Mutating a minibinder against a Clostridium GNAT family N-acetyltransferase

Target, a GNAT family N-acetyltransferase from Clostridium: MLLVNYFKSFFDNNYFCGYVGVLDNKIVAISVGMKKPWINGIEYYIDEFCVDYDMQGKGIGSSFIKGIEEDISKQGMNGMILNTEKDFPSYNFYIKNGFKGIDNLVVLGK

Starting binder: DDDDDDEFEEELREYAEELIDEIIEEYREEYGDPDALILRFSSDGHAVAFDDDGEEVDVDNPEVVRVAFRAAFAYFRR

Backbone model:
């Protein structure tokens, strides 16, 4: 998919919600996601989450997640959810920041 | 197969960071220098900038935040 079409799909989504982290006038992190309704409310589903490689290890990712968490709560959302692989380095980052596995849920594709 | 043109992406990032300076000045005029900011953009076309204390300003030009997303995603995807 061309980069222009990819971004158009996100921004044209009626549920799009995204965040950009800024430190010292520089873009250091992003979260691209959506407000996803579920039976118990609305959650923030994260499609893409990135922190500048040069800024990793400085707590920027954790601060960014915390800021997003507070903001989605103000908007009435009651959860953050994402898919990741346990083999990925980011898995430990999410666990340290309060994410938990959902043991009775599986992802099925066709 | 070539990846996106590196000069174009670099120009987009530089442009986005110049526009972010304008948002920081808007924030500074109301609340003083921020430590760090988070910019939110959502499907209703509105954008805000806020800090860890929850102080926020409406962004006068939401397109700035959309450009920031494009620049950041292109940069970090690599």
């Amino acid at each position: 998919m061309l980069l222009v079409n990819y971004f158009k799909s996100f921004f044209d989504n009626n549920y799009f919600c995204g965040y950009v982290g800024v430190l010292d006038n520089k873009i250091v992190a992003i979260s691209v996601g959506m407000k996803k309704p579920w039976i118990n409310g609305i959650e923030y589903y994260i499609d893409e989450f990135c922190v500048d490689y040069d800024m990793q290890g400085k707590g920027i990712g954790s601060s960014f997640i915390k800021g997003i968490e507070e903001d989605i709560s103000k908007q009435g959302m009651n959860g953050m959810i994402l898919n990741t692989e346990k083999d990925f380095p980011s898995y430990n980052f999410y666990i340290k920041n309060g994410f938990k596995g959902i043991d009775n849920l599986v992802v099925l594709g066709k | 197969d070539d990846d996106d043109d590196d000069e174009f992406e670099e120009e987009l990032r530089e442009y986005a960071e110049e526009l972010i300076d304008e948002i920081i000045e808007e924030y500074r005029e109301e609340y003083g220098d921020p430590d760090a900011l988070i910019l939110r953009f959502s499907s209703d076309g509105h954008a805000v900038a806020f800090d860890d204390d929850g102080e926020e300003v409406d962004v006068d030009n939401p397109e700035v935040v959309r450009v920031a997303f494009r620049a950041a995603f292109a940069y970090f995807r690599r």

None of these binders was made or tested, so all structures and effects on binding are predictions.

1. The first mutation was L37F, on binder strand 1, where the leucine made a backbone hydrogen bond with target V22. Predicted binding was reduced. The phenylalanine kept that bond and packed against V22, but binder D21 lost its hydrogen bond to target N25, and binder D35 paired its backbone with the like-charged target D24. Accommodating the ring may have cost more than it gained.

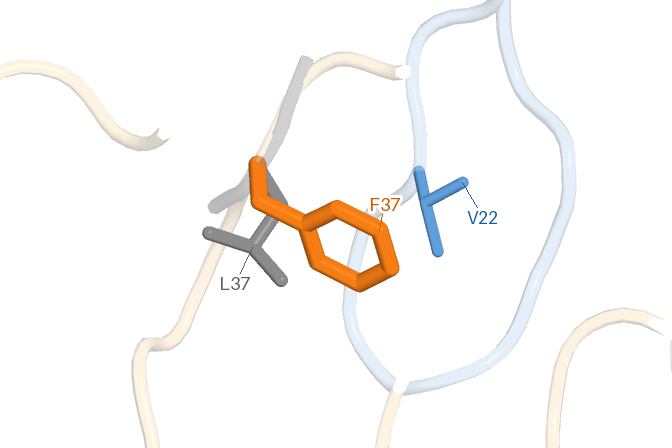
L37F beside target V22, with the old side chain in gray, the new one in orange and target residues in blue. Here and below, any dashes link polar atoms that lie close in one sampled model; the description keeps to bonds found in a majority of the models.

2. L39N, F41L and A68Y came together. Binder L39 and F41 paired with the target's strand backbone, L39 packing on target V20 and V22 and F41 on F11 and F16, while binder A68 grazed target I27. Predicted binding was far weaker, with no reliable pose. A polar amide on the valines or a crowded tyrosine could be responsible, but the effects could not be separated.

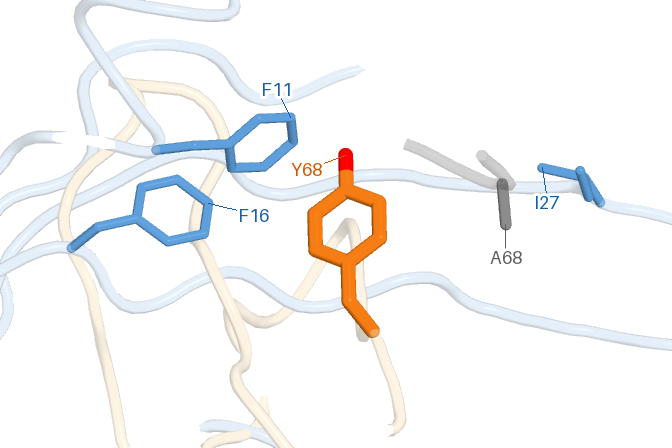
A68Y laid onto the earlier design's pose, with target F11, F16 and I27.

3. This step combined I20Y, F41D and F73Y. Binder I20 had rested on target V22 and I27, F41 on target F11 and F16, and F73 on target L3, Y6, F7, I30 and E48. The modelled interface deteriorated severely, and no convincing complex emerged. The aspartate was the likeliest cause, since burying a charge against aromatic rings is costly.

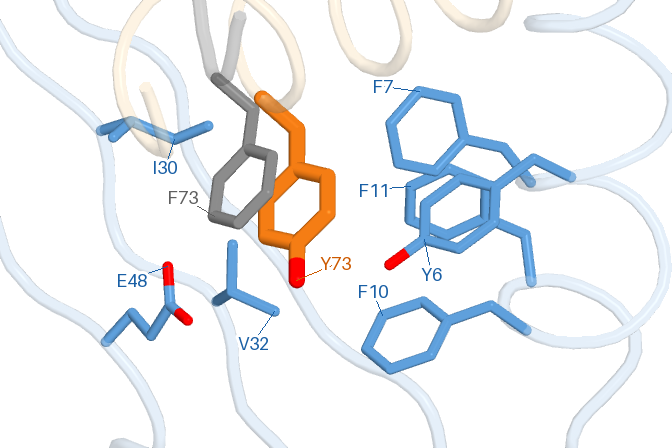
F73Y with target Y6, F7, F10, F11, I30, V32 and E48.

4. I38T changed a binder strand 1 residue that lay against target Y19, F64 and G67. Predicted binding improved, and this became the incumbent. Threonine held Y19 and F64 but gave up G67, while binder R13 and E17 gained hydrogen bonds to the backbone of target I27. Threonine is β-branched like isoleucine and suits a strand, and its smaller size may have let the binder settle differently.

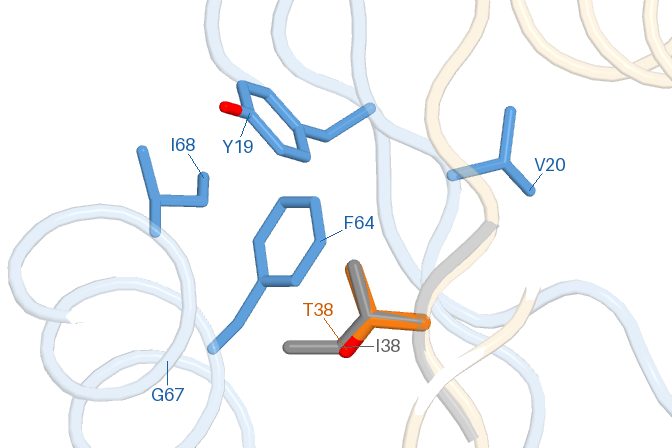
I38T with target Y19, V20, F64, G67 and I68.

5. Next came L39D, G54E and F69L. Binder L39 sat on target V22 and paired with V20, and binder G54 skimmed target K74. F69, on binder helix 2, covered target F7, F11, F16, G18, Y19, V20 and I30. The set was predicted to impair binding severely, leaving no dependable pose. A carboxylate facing valine and a smaller residue in that broad hydrophobic patch were both plausible causes.

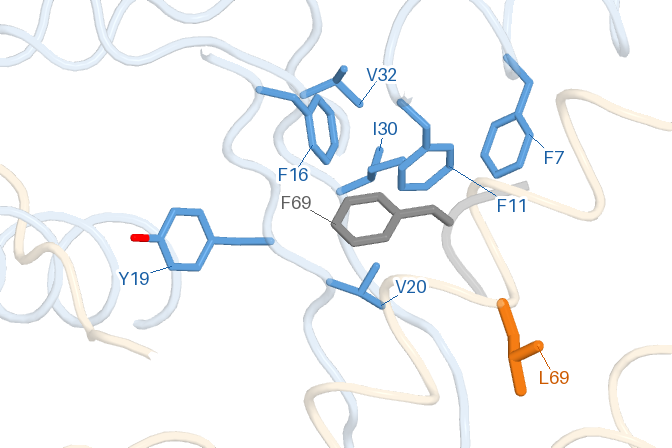
F69L laid onto the earlier design's pose, with target F7, F11, F16, Y19, V20, I30 and V32.

6. R13K, R66K and F73Y were tried together. Binder R13 hydrogen-bonded to the target I27 backbone and formed a salt bridge with target D52, R66 lay on target F11, and F73 touched target L3, Y6, F10, I30 and E48. Predicted binding was stronger, and all three were carried forward. K13 lost the salt bridge but kept the hydrogen bond and packed on I27, K66 stayed on F11, and Y73 met target L3, F7, I30 and E48. Tyrosine may suit a site where hydrophobic residues border an acid, though no single mutation could be credited. F73Y alone therefore seems an unlikely explanation for step 3.

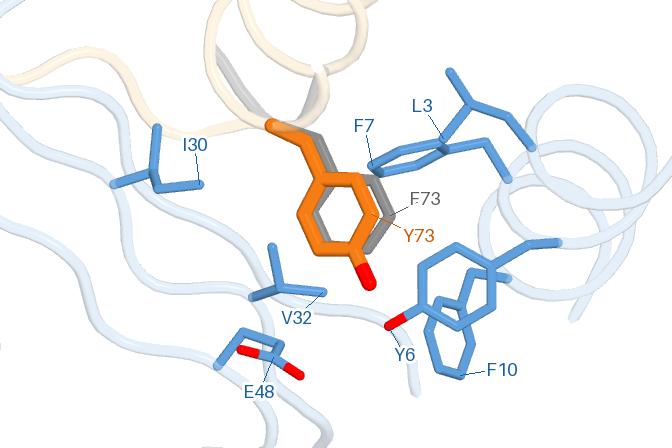
F73Y with target L3, Y6, F7, F10, I30, V32 and E48.

7. D21S, I24H and K66G altered both binder helices. D21 had hydrogen-bonded to target N25, I24 had packed on that same residue, and K66 had covered target F11. Predicted binding fell sharply. S21 hardly reached N25, H24 made no lasting contact, and G66 only brushed target F7. These lost contacts probably added up, and glycine may also have destabilized its helix.

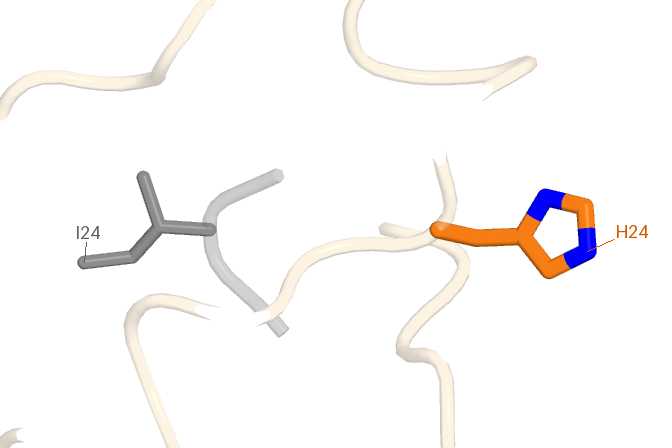
I24H with the old binder laid onto the new pose and no target residue close enough to draw.

8. F41L was paired with S43G. Binder F41 packed on target F11 and F16, and S43, in the following loop, touched target N14 and F16. The modelled interface improved, giving a new incumbent. L41 retained both aromatic partners and the backbone bond to target G18, while G43 kept only its backbone bond to F16. Leucine may fit more easily, or glycine may relax the loop. The result also shifted suspicion in step 2 toward the other mutations.

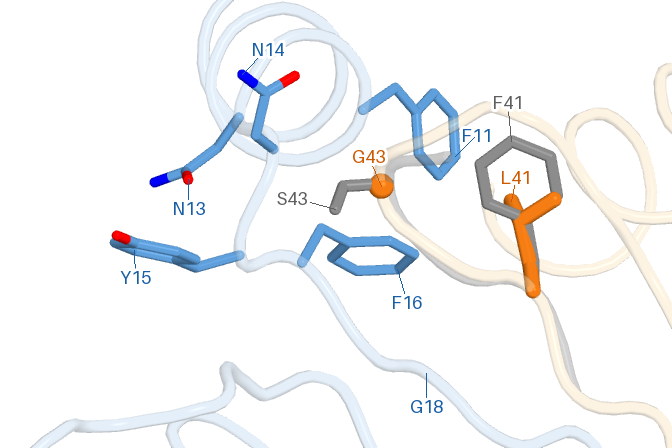
F41L and S43G with target F11, N13, N14, Y15, F16 and G18.

9. G54D replaced the glycine on binder strand 3 that just reached target K74. Predicted binding was essentially unchanged, and the incumbent stayed. The aspartate found no steady partner despite the nearby lysine, suggesting that this position was too peripheral to matter much.

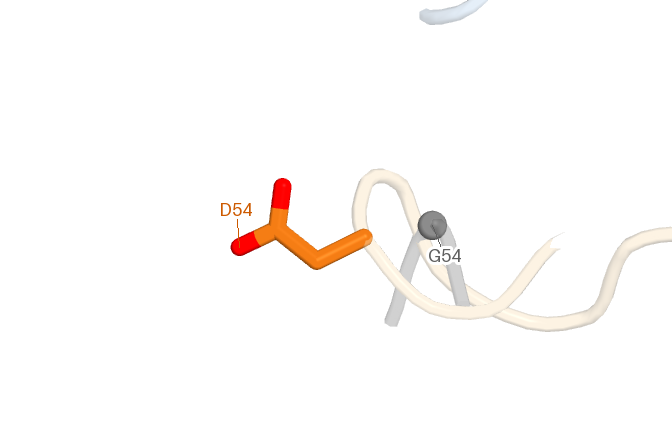
G54D with the old binder laid onto the new pose and no target residue near enough to show.

10. L39F changed the binder leucine that packed on target V20 and V22. The mutation was predicted to impair binding. The backbone bond to V20 survived, but the ring packed only on V22, and binder L41 and K66 both lost touch with target F11. A rigid ring probably fitted the valines less well than leucine and displaced its neighbours.

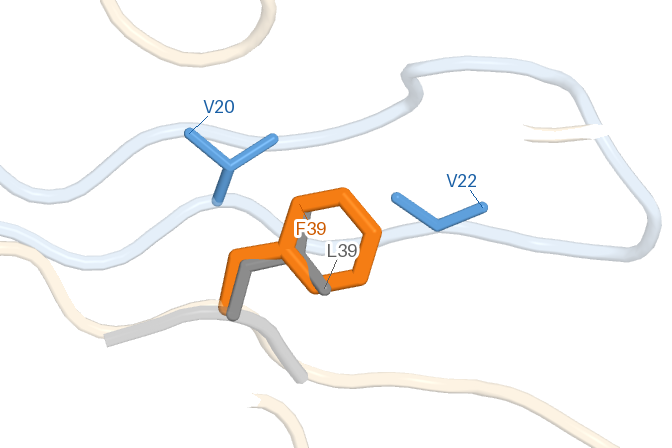
L39F with target V20 and V22.

11. This step made F50Q, F69M and R70I. Binder F50 lay on target Y19 and D71, F69 filled the broad hydrophobic patch, and R70 rested on target F7 and F11. Predicted binding stayed about level, so none was adopted. Q50 hydrogen-bonded to D71, M69 covered most of the patch but missed target I30 and V32, and I70 added target L3. Flexible methionine seemed a workable substitute for the ring, although gains and losses may have cancelled.

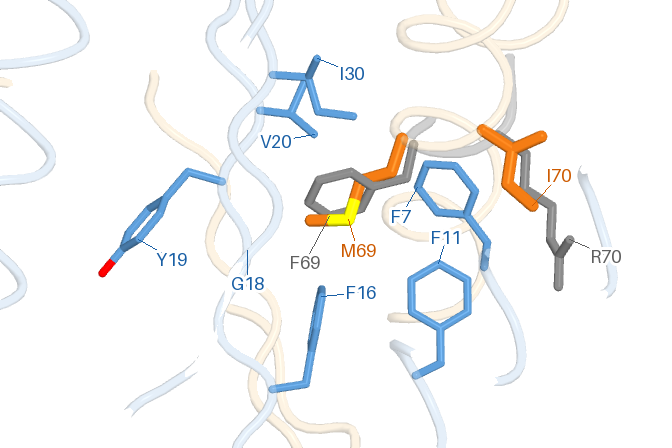
F69M and R70I with target F7, F11, F16, G18, Y19, V20 and I30.

12. L39F returned alongside L41F and R78H. The binder's leucines had packed on target V20 and V22 and on F11 and F16, respectively, while its terminal R78 had no stable contact. Predicted binding was much weaker. F39 again lost its packing on V20, F41 kept the leucine's partners, and H78 stayed free. The drop exceeded that for L39F alone, perhaps because two neighbouring rings crowded the same face of the strand.

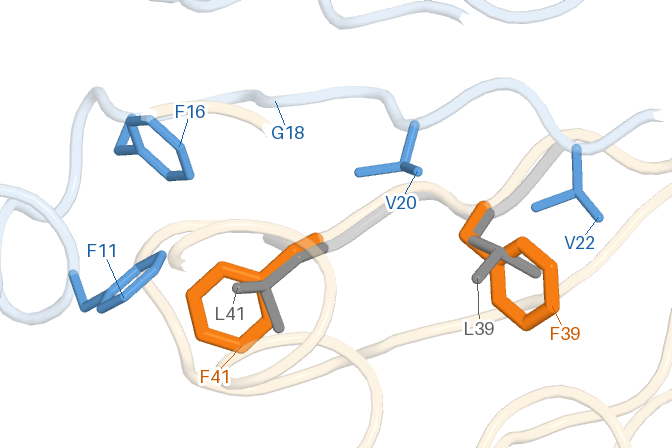
L41F and L39F with target F11, F16, G18, V20 and V22.

13. V65R and R70Y both fell on binder helix 2, where V65 grazed target V20 and R70 packed on target F7 and F11. The modelled interface deteriorated badly. The binder shifted, with R65 forming a salt bridge to target D12, Y70 landing on target I27, and binder K13 losing I27. The long, charged arginine may have found no room near V20, and its new ion pair apparently did not offset the displacement.

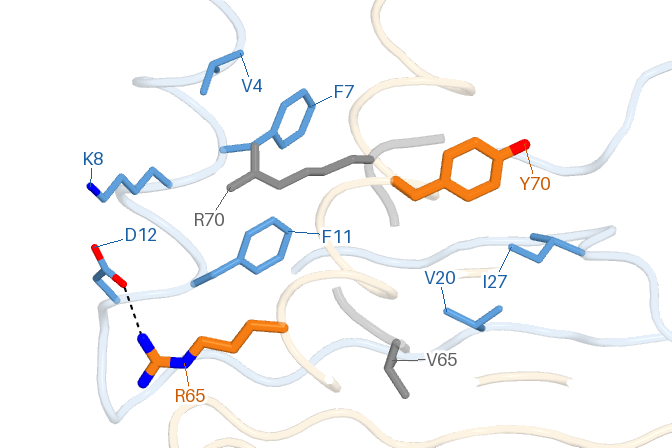
R70Y and V65R with target V4, F7, K8, F11, D12, V20 and I27.

14. L41S, made alone, replaced the binder leucine lying against target F11 and F16. Predicted binding was greatly reduced. Serine kept the backbone bond to target G18 but reached neither ring, and binder K13 lost target I27. Strand pairing by itself appeared insufficient here, with a sizeable hydrophobic side chain needed as well.

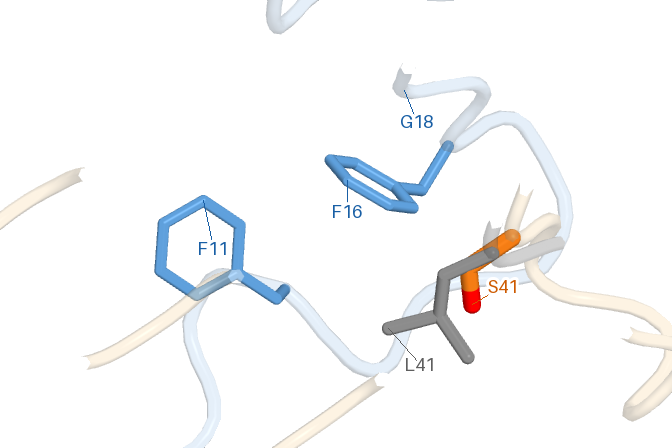
L41S with target F11, F16 and G18.

15. I20S came with F69Y. Binder I20 packed on target V22 and I27, and F69 reached across the hydrophobic patch to target I30 and V32. Together they were predicted to impair binding heavily. S20 scarcely met its former partners, and Y69 retained only target F7, F11 and F16. Serine was probably too small, and the tyrosine hydroxyl may have been unwelcome on the nonpolar strand surface.

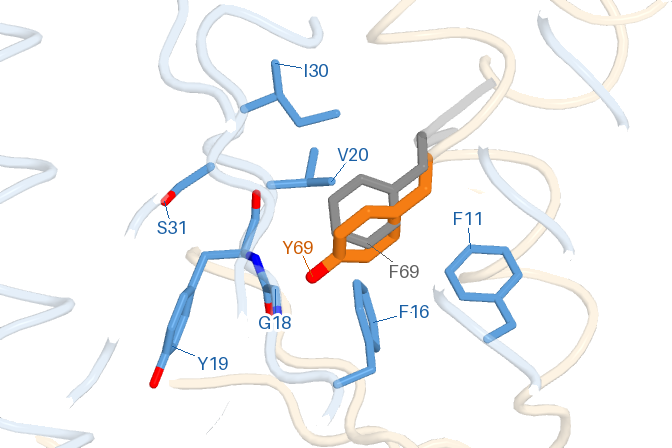
F69Y with target F11, F16, G18, Y19, V20, I30 and S31.

16. R40I and K66M removed positive charges from the binder. R40 had a salt bridge with target D71 and packed on C17, Y19 and Q75, while K66 touched target F11. Predicted binding dropped steeply. I40 moved onto target Y19, F64 and G67, and M66 had no steady contact. The strand slipped by two residues, so that binder L37, L39 and L41 paired with target D24, V22 and V20. This suggests that the salt bridge had helped set the register.

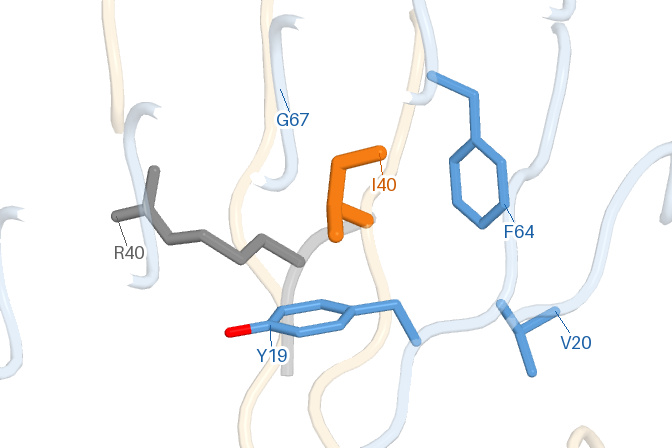
R40I with the old binder laid onto the new pose, showing target Y19, V20, F64 and G67.

17. I24L exchanged the binder helix 1 residue that leaned on target N25. There was no clear change in predicted binding, and the incumbent was retained. Leucine made the same contact, so the exact branching seemed unimportant at this edge.

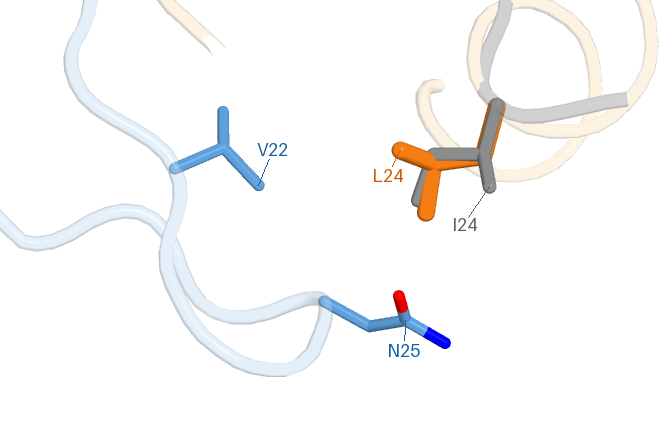
I24L with target V22 and N25.

18. K13V, K66V and F76W were combined. Binder K13 held target I27 by packing and a hydrogen bond to its backbone, K66 lay on target F11, and F76 covered target I27 through I30, C50 and D52. Predicted binding was far weaker. V13 lost contact, although V66 still met F11 and W76 added target V51 to the old partners. Losing the lysine's hydrogen bond may have mattered, as may valine's low helix propensity or tryptophan's bulk.

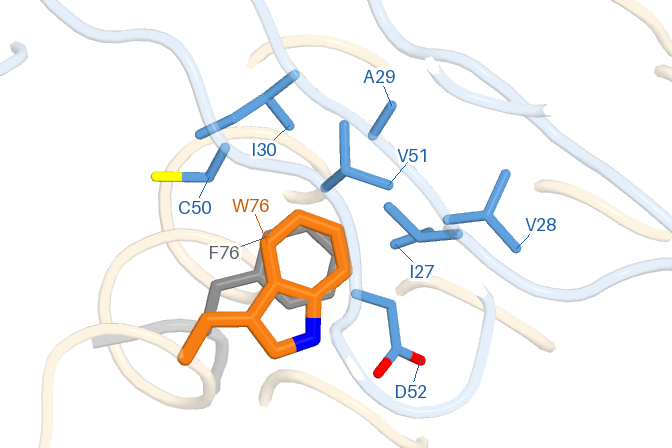
F76W with target I27, V28, A29, I30, C50, V51 and D52.

19. L41A was joined by G43L. Binder L41 packed on target F11 and F16, and G43 paired with the F16 backbone. The modelled interface deteriorated drastically, and the binder could not be placed with confidence. Alanine, like serine in step 14, was probably too short to reach the rings, and leucine may have strained the loop.

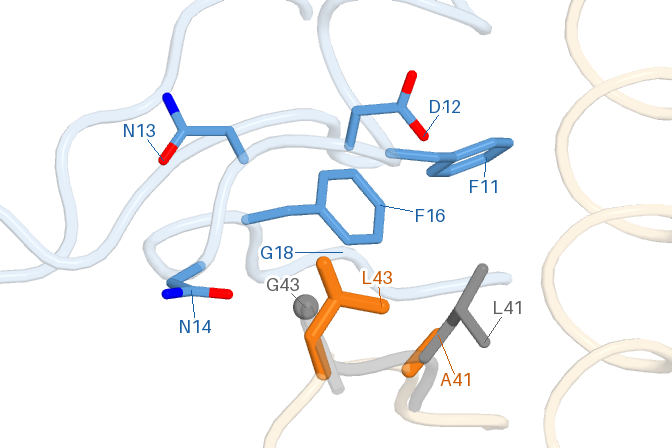
G43L and L41A with target F11, D12, N13, N14, F16 and G18.

The best design was the incumbent from step 8, carrying R13K, I38T, F41L, S43G, R66K and F73Y. Its predicted binding was far stronger than that of the starting binder, and its interface was modelled with confidence.

Final binder: DDDDDDEFEEELKEYAEELIDEIIEEYREEYGDPDALTLRLSGDGHAVAFDDDGEEVDVDNPEVVKVAFRAAYAYFRR

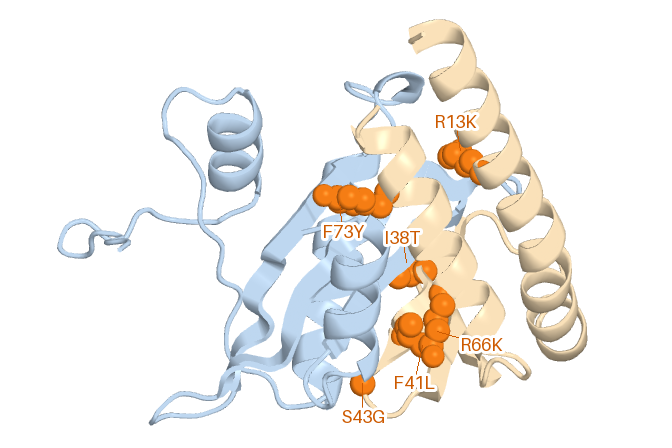
The whole final complex, with the target in pale blue, the binder in pale orange and side chains that differ from the start as orange spheres.

For this target, the predictions favor a binder strand that pairs through positions 37, 39, 41 and 43 with target V22, V20, G18 and F16. Leucine suits 37 and 39, and 41 needs a substantial hydrophobic side chain against target F11 and F16, with leucine at 41 and glycine at 43 the best pairing seen. On the strand's other face, they favor threonine at 38 beside target Y19 and arginine at 40 to engage target D71.

On binder helix 2, they favor a large nonpolar residue at 69, either phenylalanine or possibly methionine, with K66 on target F11, Y73 between target F7, I30 and E48, and F76 over target V28 to I30. On helix 1, they favor a long hydrogen-bond donor at 13 for the target I27 backbone and an aliphatic residue at 20 against target V22 and I27. Binder positions 24 and 54 tolerated leucine and aspartate, respectively.

The clearest things to avoid, by these predictions, are phenylalanine at binder 37 or 39 and a small polar residue at 41. Charges on the strand's hydrophobic face, a hydroxyl at 69, bulk at 65 or 68, and loss of R40 also look unfavorable, though each was seen only in combination with other mutations.